The chemical problem at this site is to bind a surface made largely of small or nonpolar side chains, with few polar groups to orient a partner. It lies on an FeS cluster biogenesis domain-containing protein from Lactobacillales, and the binder is a nanobody. All structures and binding effects described here are computed from modelled interfaces, and none is measured.

Target sequence, possibly one domain of the protein: MELTFDDAAIAKLSPMLGPDRQLLLTFEDGVGPYSQHAMIHMQVQFTLNIIPANVTPADYDVALASNLGPVRIKGYSQEDLDEHLTLRFKANMDVFTLSGDGGLIDGNVGLIDFTQQQK

Starting nanobody: QVQLQESGGGLEQPGGSLRLSCATSGVTFPLILMGWYRQAPGKQRELVATFTVRGVINYADFVEGRFTISRDNAKNTVYLQMNGLRPEDTAVYYCHALFLDEETGELYSYWGQGTQVTVSS

A model of the two together, with the target as the first chain:
Amino acid sequence: MELTFDDAAIAKLSPMLGPDRQLLLTFEDGVGPYSQHAMIHMQVQFTLNIIPANVTPADYDVALASNLGPVRIKGYSQEDLDEHLTLRFKANMDVFTLSGDGGLIDGNVGLIDFTQQQK
Amino acid sequence: QVQLQESGGGLEQPGGSLRLSCATSGVTFPLILMGWYRQAPGKQRELVATFTVRGVINYADFVEGRFTISRDNAKNTVYLQMNGLRPEDTAVYYCHALFLDEETGELYSYWGQGTQVTVSS
Repeated sequence: MELTFDDAAIAKLSPMLGPDRQLLLTFEDGVGPYSQHAMIHMQVQFTLNIIPANVTPADYDVALASNLGPVRIKGYSQEDLDEHLTLRFKANMDVFTLSGDGGLIDGNVGLIDFTQQQK
Repeated sequence: QVQLQESGGGLEQPGGSLRLSCATSGVTFPLILMGWYRQAPGKQRELVATFTVRGVINYADFVEGRFTISRDNAKNTVYLQMNGLRPEDTAVYYCHALFLDEETGELYSYWGQGTQVTVSS
């Protein structure tokens, strides 16, 4: 299972990345410290998270290979994903879209940077 | 190791032009993205123009065709040609590069010290 960020997504994320950070793709089921919502409007919803690299999130037991290094997921969320995933950034809407082999998975993937102050 | 050195900033009149340069040295890992971001006082840093390893260029909407990013591979230098300058272009312009160590999966993010661009009102 692999994930590809498109060029717009790379440009959006690049200023937030570095060796002290890691990426998560979080299934929004309300479980764990990085899920902000339990699927209120959609059956399947994901959020892209940036967290400190020195944290080992227990529920995130699978790592996807990507063109931005490893991206961790909750292993059970693989049932809602595909073998080849793409994240695209839509700059005009400030949102990511997640697609797989079968087409669009989530048209409204948010971004939350937990390494920054939320003030 | 990797060093980014900007030059070419300064004071200009509206409608004027500046050419920013960013010299790169010490590169040992594959490039993912390189380009220009800017930050005006009291604002967040924002994308201006970038290119990726695939050669795909991304411009911010506010550029409106006025700026052109280019590179000189022989000199490891990236340029931002800024034409039609406006007072709202006043900011510190930062050169940025992102590299991936494919062996470890670690990302390396580098920023220059910034070069001031001021467009008189």

Numbering is sequential along each chain and follows no antibody scheme. The target presents a helical stretch carrying Asp7, Ala8, Ile10, Ala11, Ser14 and Pro15, beside loops carrying Leu17, Gly18, Pro19, Leu68 and Gly69. The nanobody meets it with all three CDR loops and part of its framework. Each variant is built on the working design, the best so far, and compared with it.

The first variant is p.Asn58Asp/p.His96Asn/p.Leu98Ile. In CDR2, Asn58 grazes target Ala8 and Ala11. In CDR3, His96 hydrogen-bonds to target Ser14, and Leu98 rests against Ser14 and Leu17. With these mutations present, the binder's hold is predicted to loosen greatly. No reliable pose emerges. Shortening the hydrogen-bond partner, reshaping the leucine or adding an acid near target Asp7 could each be responsible.

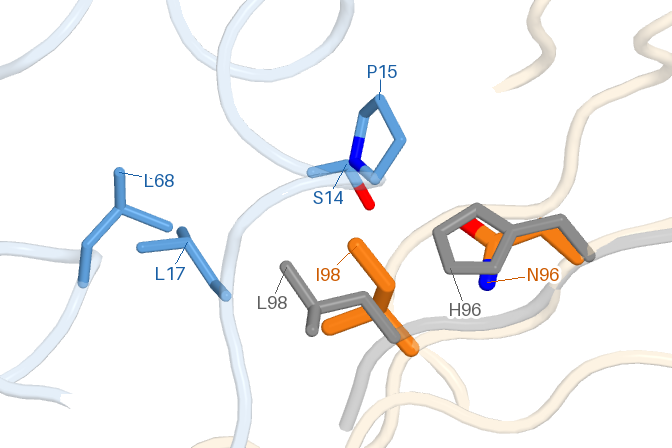
Mutations p.Leu98Ile and p.His96Asn laid onto the earlier pose, with old side chains gray, new ones orange, and target Ser14, Pro15, Leu17 and Leu68 blue. Throughout, dashed lines are the polar contacts of just the one model drawn; the description keeps to bonds found in a majority of the models.

Variant p.Val53Ser/p.Asn58Ile/p.Phe99Tyr changes the lightly engaged Asn58 together with Val53 in CDR2 and Phe99 in CDR3, neither of which steadily touches the target. Compared with the working design, it shows a gain in predicted affinity, and all three mutations are carried forward. Ile58 packs against target Asp7, while Ser53 and Tyr99 make no steady contact. Binder Thr52 loses its hydrogen bond to Asp7, and His96 and Leu98 lose their packing on Ser14. Better nonpolar coverage of the helix may outweigh these losses, although no mutation can be credited individually.

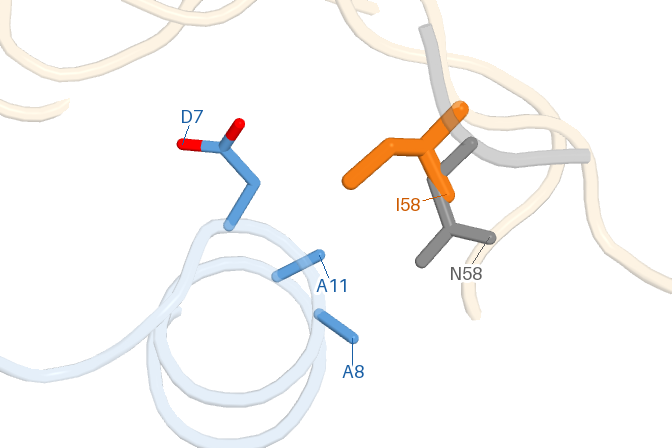
Mutation p.Asn58Ile with target Asp7, Ala8 and Ala11.

Mutation p.Ser109Asn replaces a CDR3 serine that only brushes target Ser14, Leu17 and Gly18. The result is predicted to be a much worse binder. Asn109 nevertheless hydrogen-bonds to Ser14 and to the backbone of Ser14 and Leu17, and packs against Leu17, while binder Leu33 loses contact with Ser14. The new bonds may fail to repay the cost of stripping water from the amide and accommodating its bulk.

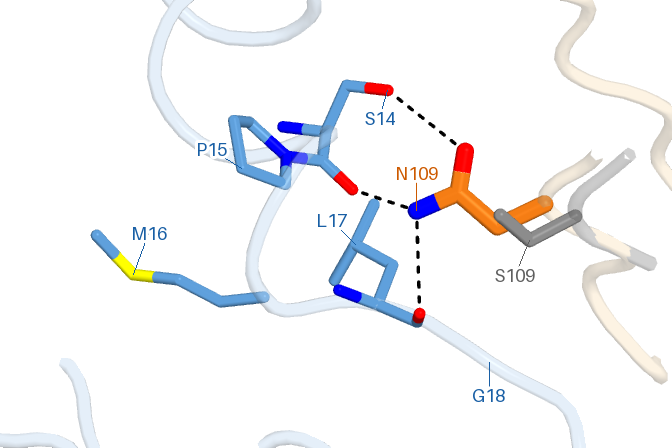
Mutation p.Ser109Asn beside the target stretch from Ser14 to Gly18.

In p.Leu33Tyr/p.Gly105Asp/p.Ser109Gly, the serine changes along with CDR1 Leu33, which lies against target Ala11 and Ser14, and CDR3 Gly105, which skims target Gly69 and Pro70. The calculations make this a large loss for binding. The complex has no dependable pose. Tyrosine may be too large for the helix face, and moving a glycine could alter the shape of CDR3, but these effects cannot be separated.

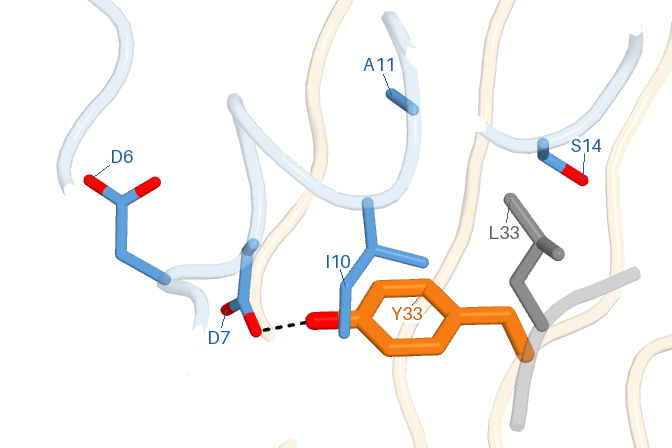
Mutation p.Leu33Tyr with target Asp7, Ile10, Ala11 and Ser14.

Variant p.Leu98Val/p.Gly105Ile/p.Ser109His alters Leu98, now packed against target Leu17, and the glancing contacts of Gly105 and Ser109. When these mutations are applied, predicted binding falls steeply. No credible pose is obtained. Valine may fall short of Leu17, while the other substitutions add bulk where the loop has small residues.

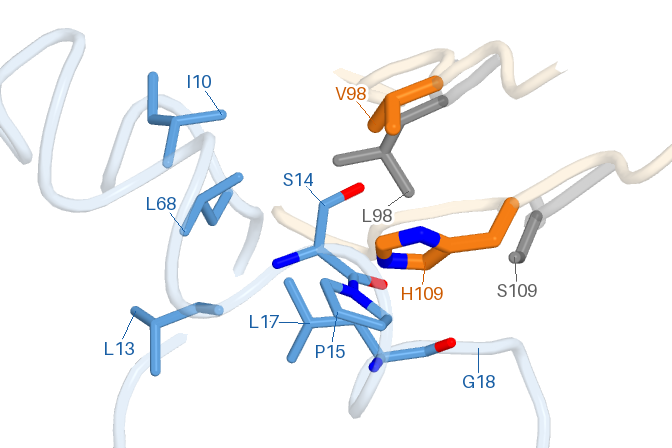
Mutations p.Ser109His and p.Leu98Val laid onto the earlier pose, near target Ile10, Ser14, Leu17 and Leu68.

Mutation p.Leu98Phe changes the same contact with target Leu17 on its own. The binder bearing it greatly underperforms the working design in predicted binding, and its placement becomes uncertain. Phenylalanine is also hydrophobic, so the position appears to select for shape, with a rigid ring fitting less well than leucine.

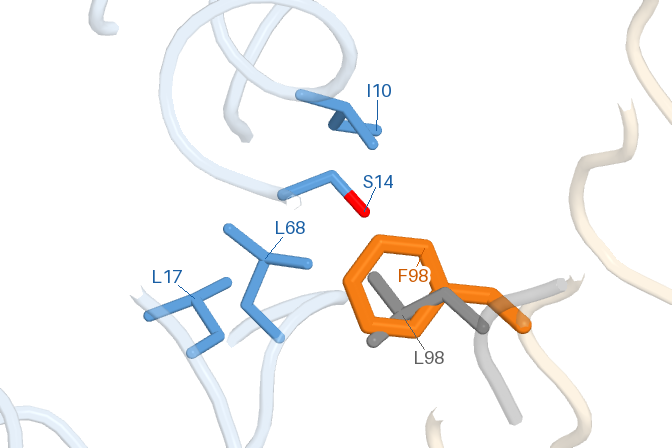
Mutation p.Leu98Phe laid onto the earlier pose, with target Ile10, Ser14, Leu17 and Leu68.

Mutation p.Thr50Glu replaces a CDR2 threonine in slight contact with target Ala11. With glutamate present, the modelled hold weakens sharply, and no pose can be assigned with confidence. A plausible cause is a longer, charged side chain facing a methyl group that cannot compensate it, with the like charge of target Asp7 nearby.

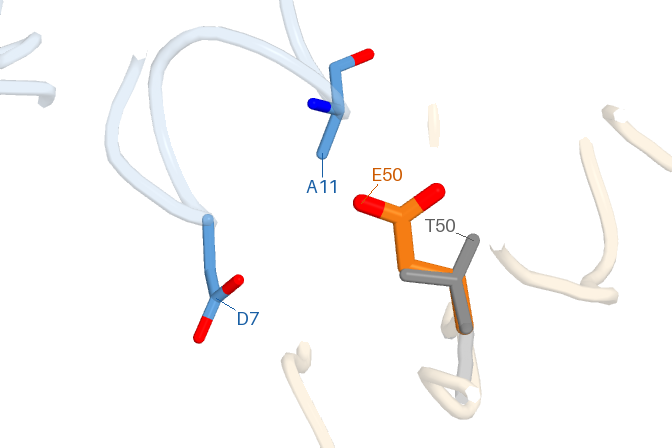
Mutation p.Thr50Glu laid onto the earlier pose, with target Asp7 and Ala11.

Variant p.Leu33Tyr/p.Arg54Gln/p.Leu107Phe spans all three loops. Leu33 contacts target Ala11 and Ser14, Arg54 forms a salt bridge with Asp7, and Leu107 lies against Leu17 and Leu68. Relative to the working design, it shows a large loss of predicted affinity. The pose is unresolved. Rings replace two fitted leucines as the charge pair is removed, so the cause remains ambiguous.

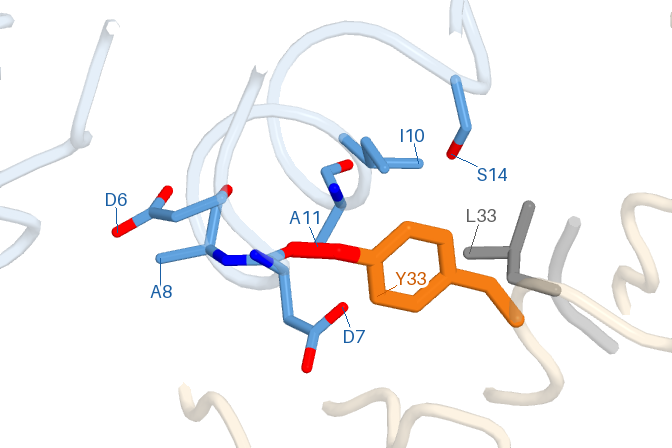
Mutation p.Leu33Tyr beside target Asp7, Ala8, Ile10, Ala11 and Ser14.

Mutation p.Leu33His alone alters the contact with target Ala11 and Ser14. It yields what is expected to be a far poorer binder, without a trustworthy pose. A polar ring probably suits this helix face less well than an aliphatic side chain, consistent with the variants that place tyrosine here.

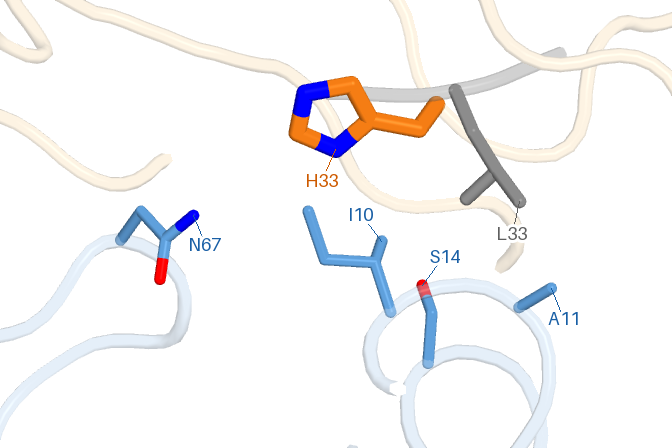
Mutation p.Leu33His with target Ile10, Ala11, Ser14 and Asn67.

Mutation p.Glu106Leu replaces a CDR3 glutamate that has no steady target contact. The calculations make it a gain for binding, and it joins the working design. Leu106 only grazes target Pro19, but binder Tyr108 now packs against that proline. Binder Leu33 leaves Ser14 and rests on Ile10. The benefit may be indirect: removing a negative charge near an acidic target could let the loop settle against Pro19.

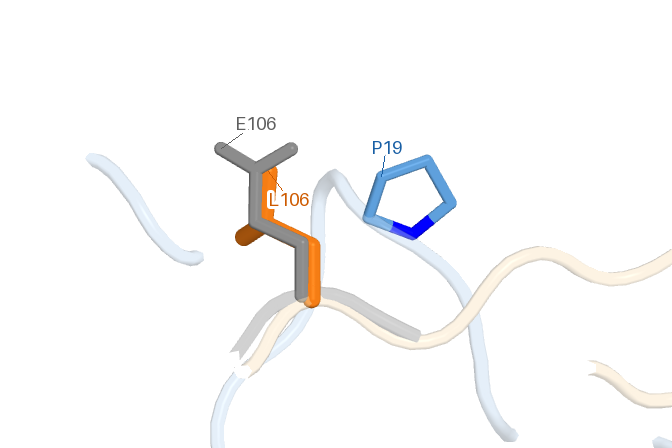
Mutation p.Glu106Leu with target Pro19.

Mutation p.Arg54Lys exchanges the CDR2 arginine paired with target Asp7 for another base. When it is applied, predicted binding stays about level, and the working design keeps arginine. Lys54 makes no steady contact, which suggests that the salt bridge adds little, perhaps because water competes for both partners.

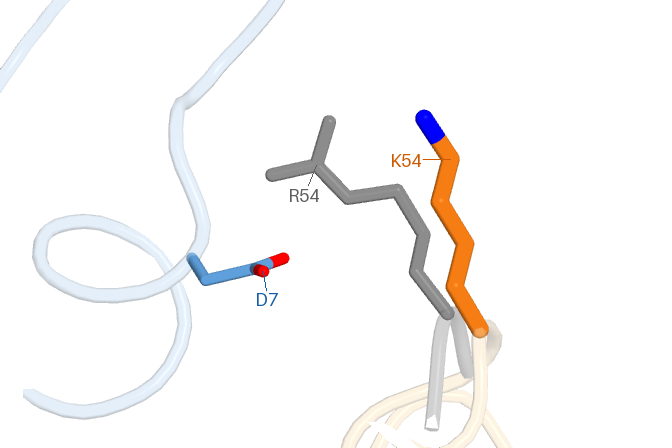
Mutation p.Arg54Lys with target Asp7.

Variant p.Leu33Asp/p.Leu98Ser/p.Leu106Phe replaces leucines that contact target Ile10, Leu17 and, marginally, Pro19, respectively. The binder bearing it falls far behind the working design in predicted binding and has no reliable pose. Short polar residues at 33 and 98 probably leave hydrophobic target surface poorly covered, while the effect of Phe106 is unknown.

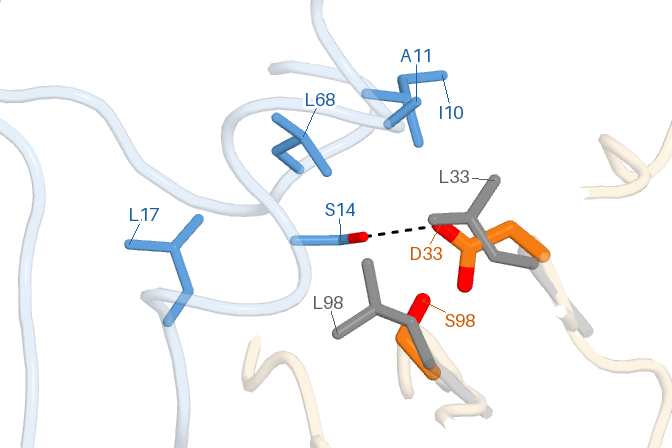
Mutations p.Leu33Asp and p.Leu98Ser with target Ile10, Ala11, Ser14, Leu17 and Leu68.

Variant p.Arg54Ala/p.Leu98Ser/p.Ser109Phe changes the salt bridge to target Asp7, the packing on Leu17 and the serine beside Ser14. With these mutations, the predicted hold is much looser. The pose shifts: Phe109 packs against target Ile10, Ser14, Leu17 and Leu68, while Ala54 and Ser98 only brush Asp7 and Ile10. Binder Tyr37, Arg45 and Ser53 gain contacts, but Ile32, Leu47 and Ile58 lose their packing on the helix. The ring seems to take over space vacated by Leu98 at the expense of the wider fit.

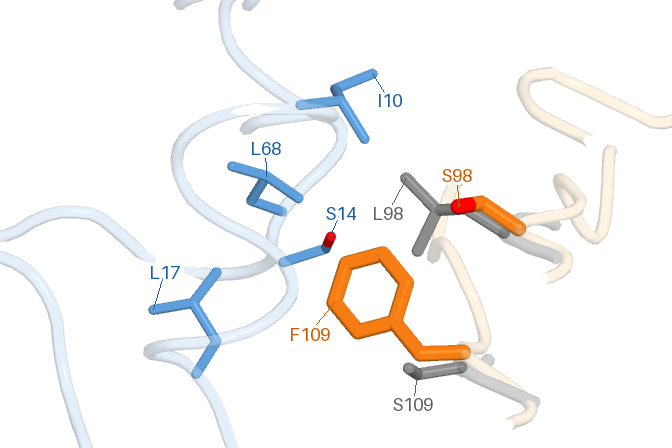
Mutations p.Ser109Phe and p.Leu98Ser, with the old binder laid onto the new pose, near target Ile10, Ser14, Leu17 and Leu68.

Mutation p.Ser109Asn is next applied in the Leu106 background, where the serine still lightly touches target Ser14, Leu17 and Gly18. Compared with the working design, it shows a loss of predicted affinity, milder than before. Asn109 again hydrogen-bonds to Ser14 and the nearby backbone, and binder Leu33 gains contact with Ala11. The added contacts do not explain the decline, though burial of the amide remains a possible cost.

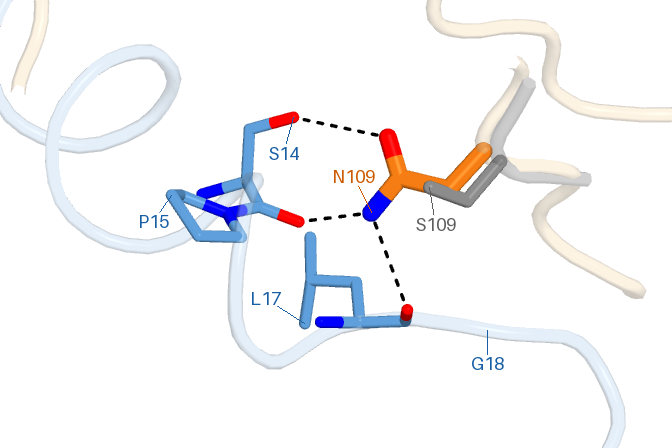
Mutation p.Ser109Asn with target Ser14, Pro15, Leu17 and Gly18.

Variant p.Leu33Val/p.Tyr108Met/p.Ser109Arg alters the same serine, the Leu33 contact with target Ile10 and the Tyr108 contact with Pro19. It is predicted to be a much weaker binder. Val33 packs on Ser14 instead, and Met108 has no steady contact. Arg109 lies along Leu17 and Gly18, hydrogen-bonds to the Leu17 backbone and forms a salt bridge with target Asp20, but also approaches target Arg21. Binder Thr52 and Val56 gain contacts with Asp7, Ile32 moves from Ile10 to Leu68, and Leu100 leaves Leu68. Lost packing and charge repulsion may together outweigh the new bonds.

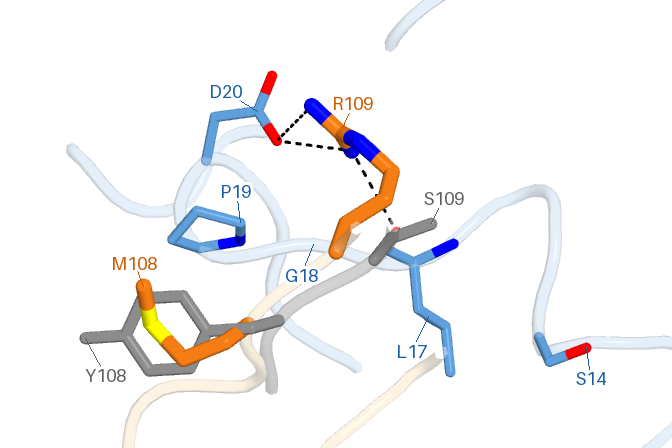
Mutations p.Ser109Arg and p.Tyr108Met with target Ser14, Leu17, Gly18, Pro19 and Asp20.

Mutation p.Leu107Pro replaces the CDR3 leucine lying against target Leu17 and Leu68. The calculations indicate a large loss for binding. Pro107 touches the same residues, binder Leu33 gains contact with Ala11, and Ser109 hydrogen-bonds to the Ser14 backbone, while Leu100 leaves target Gly69. These changes seem too modest to explain the result. Proline may cover the leucines less fully or strain the loop.

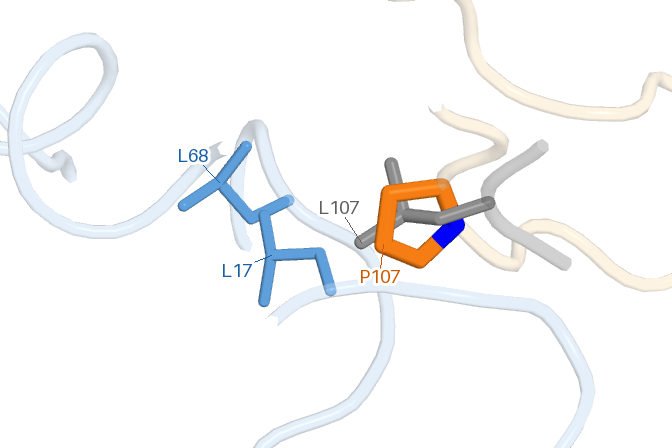
Mutation p.Leu107Pro with target Leu17 and Leu68.

Mutation p.Ser109Met puts a flexible nonpolar side chain in place of the serine that skims target Ser14, Leu17 and Gly18. When it is applied, predicted binding goes down. Met109 packs against Pro15, Leu17 and Gly18, but binder Leu98 loses Leu17 and Leu100 loses Gly69. As may also happen with asparagine, the larger residue appears to gain contacts while disturbing the surrounding fit.

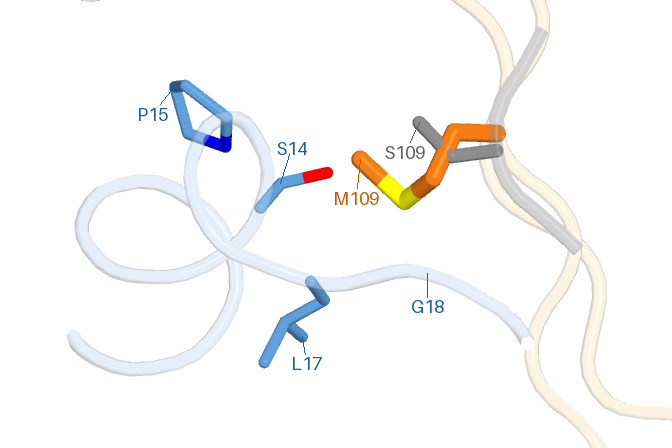
Mutation p.Ser109Met with target Ser14, Pro15, Leu17 and Gly18.

Variant p.Ile32His/p.Leu33Trp/p.His96Tyr changes both CDR1 residues that rest on target Ile10, along with the histidine bonded to Ser14. The binder bearing it greatly underperforms the working design in predicted binding. No convincing pose is found. Larger rings probably crowd the helix, although their separate effects are unknown.

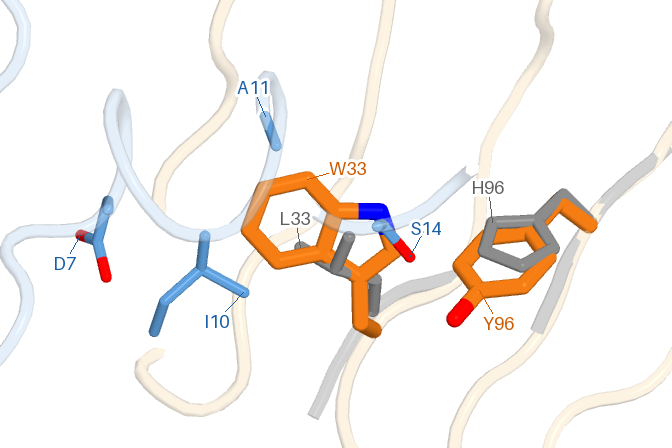
Mutations p.Leu33Trp and p.His96Tyr laid onto the earlier pose, with target Asp7, Ile10, Ala11 and Ser14.

Variant p.Val56Met/p.Leu98Phe/p.Tyr108His changes CDR2 Val56, which now lacks steady contact, and the CDR3 residues covering target Leu17 and Pro19. With these mutations present, the hold is predicted to loosen markedly, and the pose is again undefined. Phe98 may be sufficient cause, since it has a similar effect alone in the earlier background.

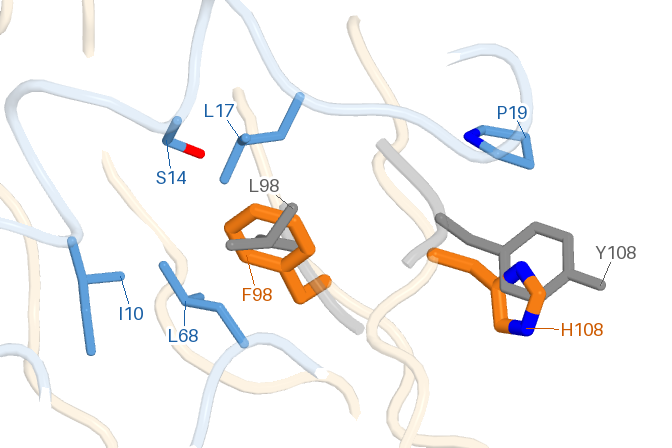
Mutations p.Leu98Phe and p.Tyr108His laid onto the earlier pose, with target Ile10, Ser14, Leu17, Pro19 and Leu68.

The best design overall carries p.Val53Ser/p.Asn58Ile/p.Phe99Tyr/p.Glu106Leu. Its predicted binding is far better than that of the starting nanobody, and its interface is modelled with confidence.

Final sequence: QVQLQESGGGLEQPGGSLRLSCATSGVTFPLILMGWYRQAPGKQRELVATFTSRGVIIYADFVEGRFTISRDNAKNTVYLQMNGLRPEDTAVYYCHALYLDEETGLLYSYWGQGTQVTVSS

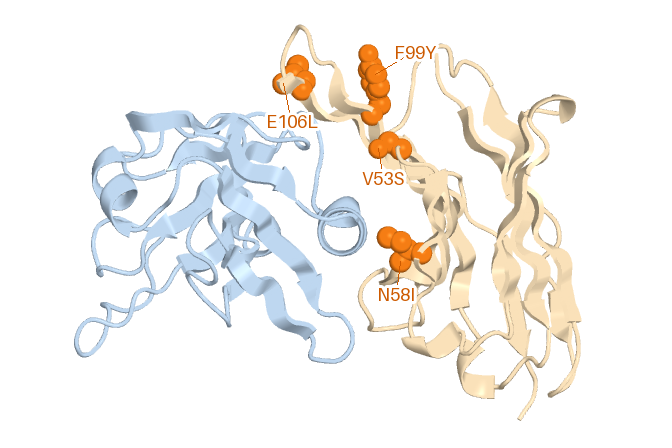
The whole final complex, with the target pale blue, the binder pale orange and side chains that differ from the start shown as orange spheres.

The predictions favor closely fitted aliphatic side chains over the target's nonpolar patch: binder Ile32 and Leu33 on Ile10, Leu98 and Leu107 on Leu17, and Leu100 and Leu107 on Leu68. Single mutations support leucine at 33, 98 and 107 most directly. The framework, unvaried here, places Leu47 on target Ala11 and Tyr37 and Trp111 on Pro15, with Tyr37 also hydrogen-bonding to the Ala11 backbone. Binder His96 supplies a hydrogen bond to Ser14, though it is never changed alone.

At the margins, the predictions favor leucine over glutamate at 106, with Tyr108 covering target Pro19, and a design in which Ile58 joins Thr52 against Asp7. Position 54 accepts arginine or lysine, and its salt bridge appears dispensable. They disfavor rings at 33 and 98, glutamate at 50, proline at 107 and enlargement of Ser109, even when the larger residue adds hydrogen bonds or packing of its own.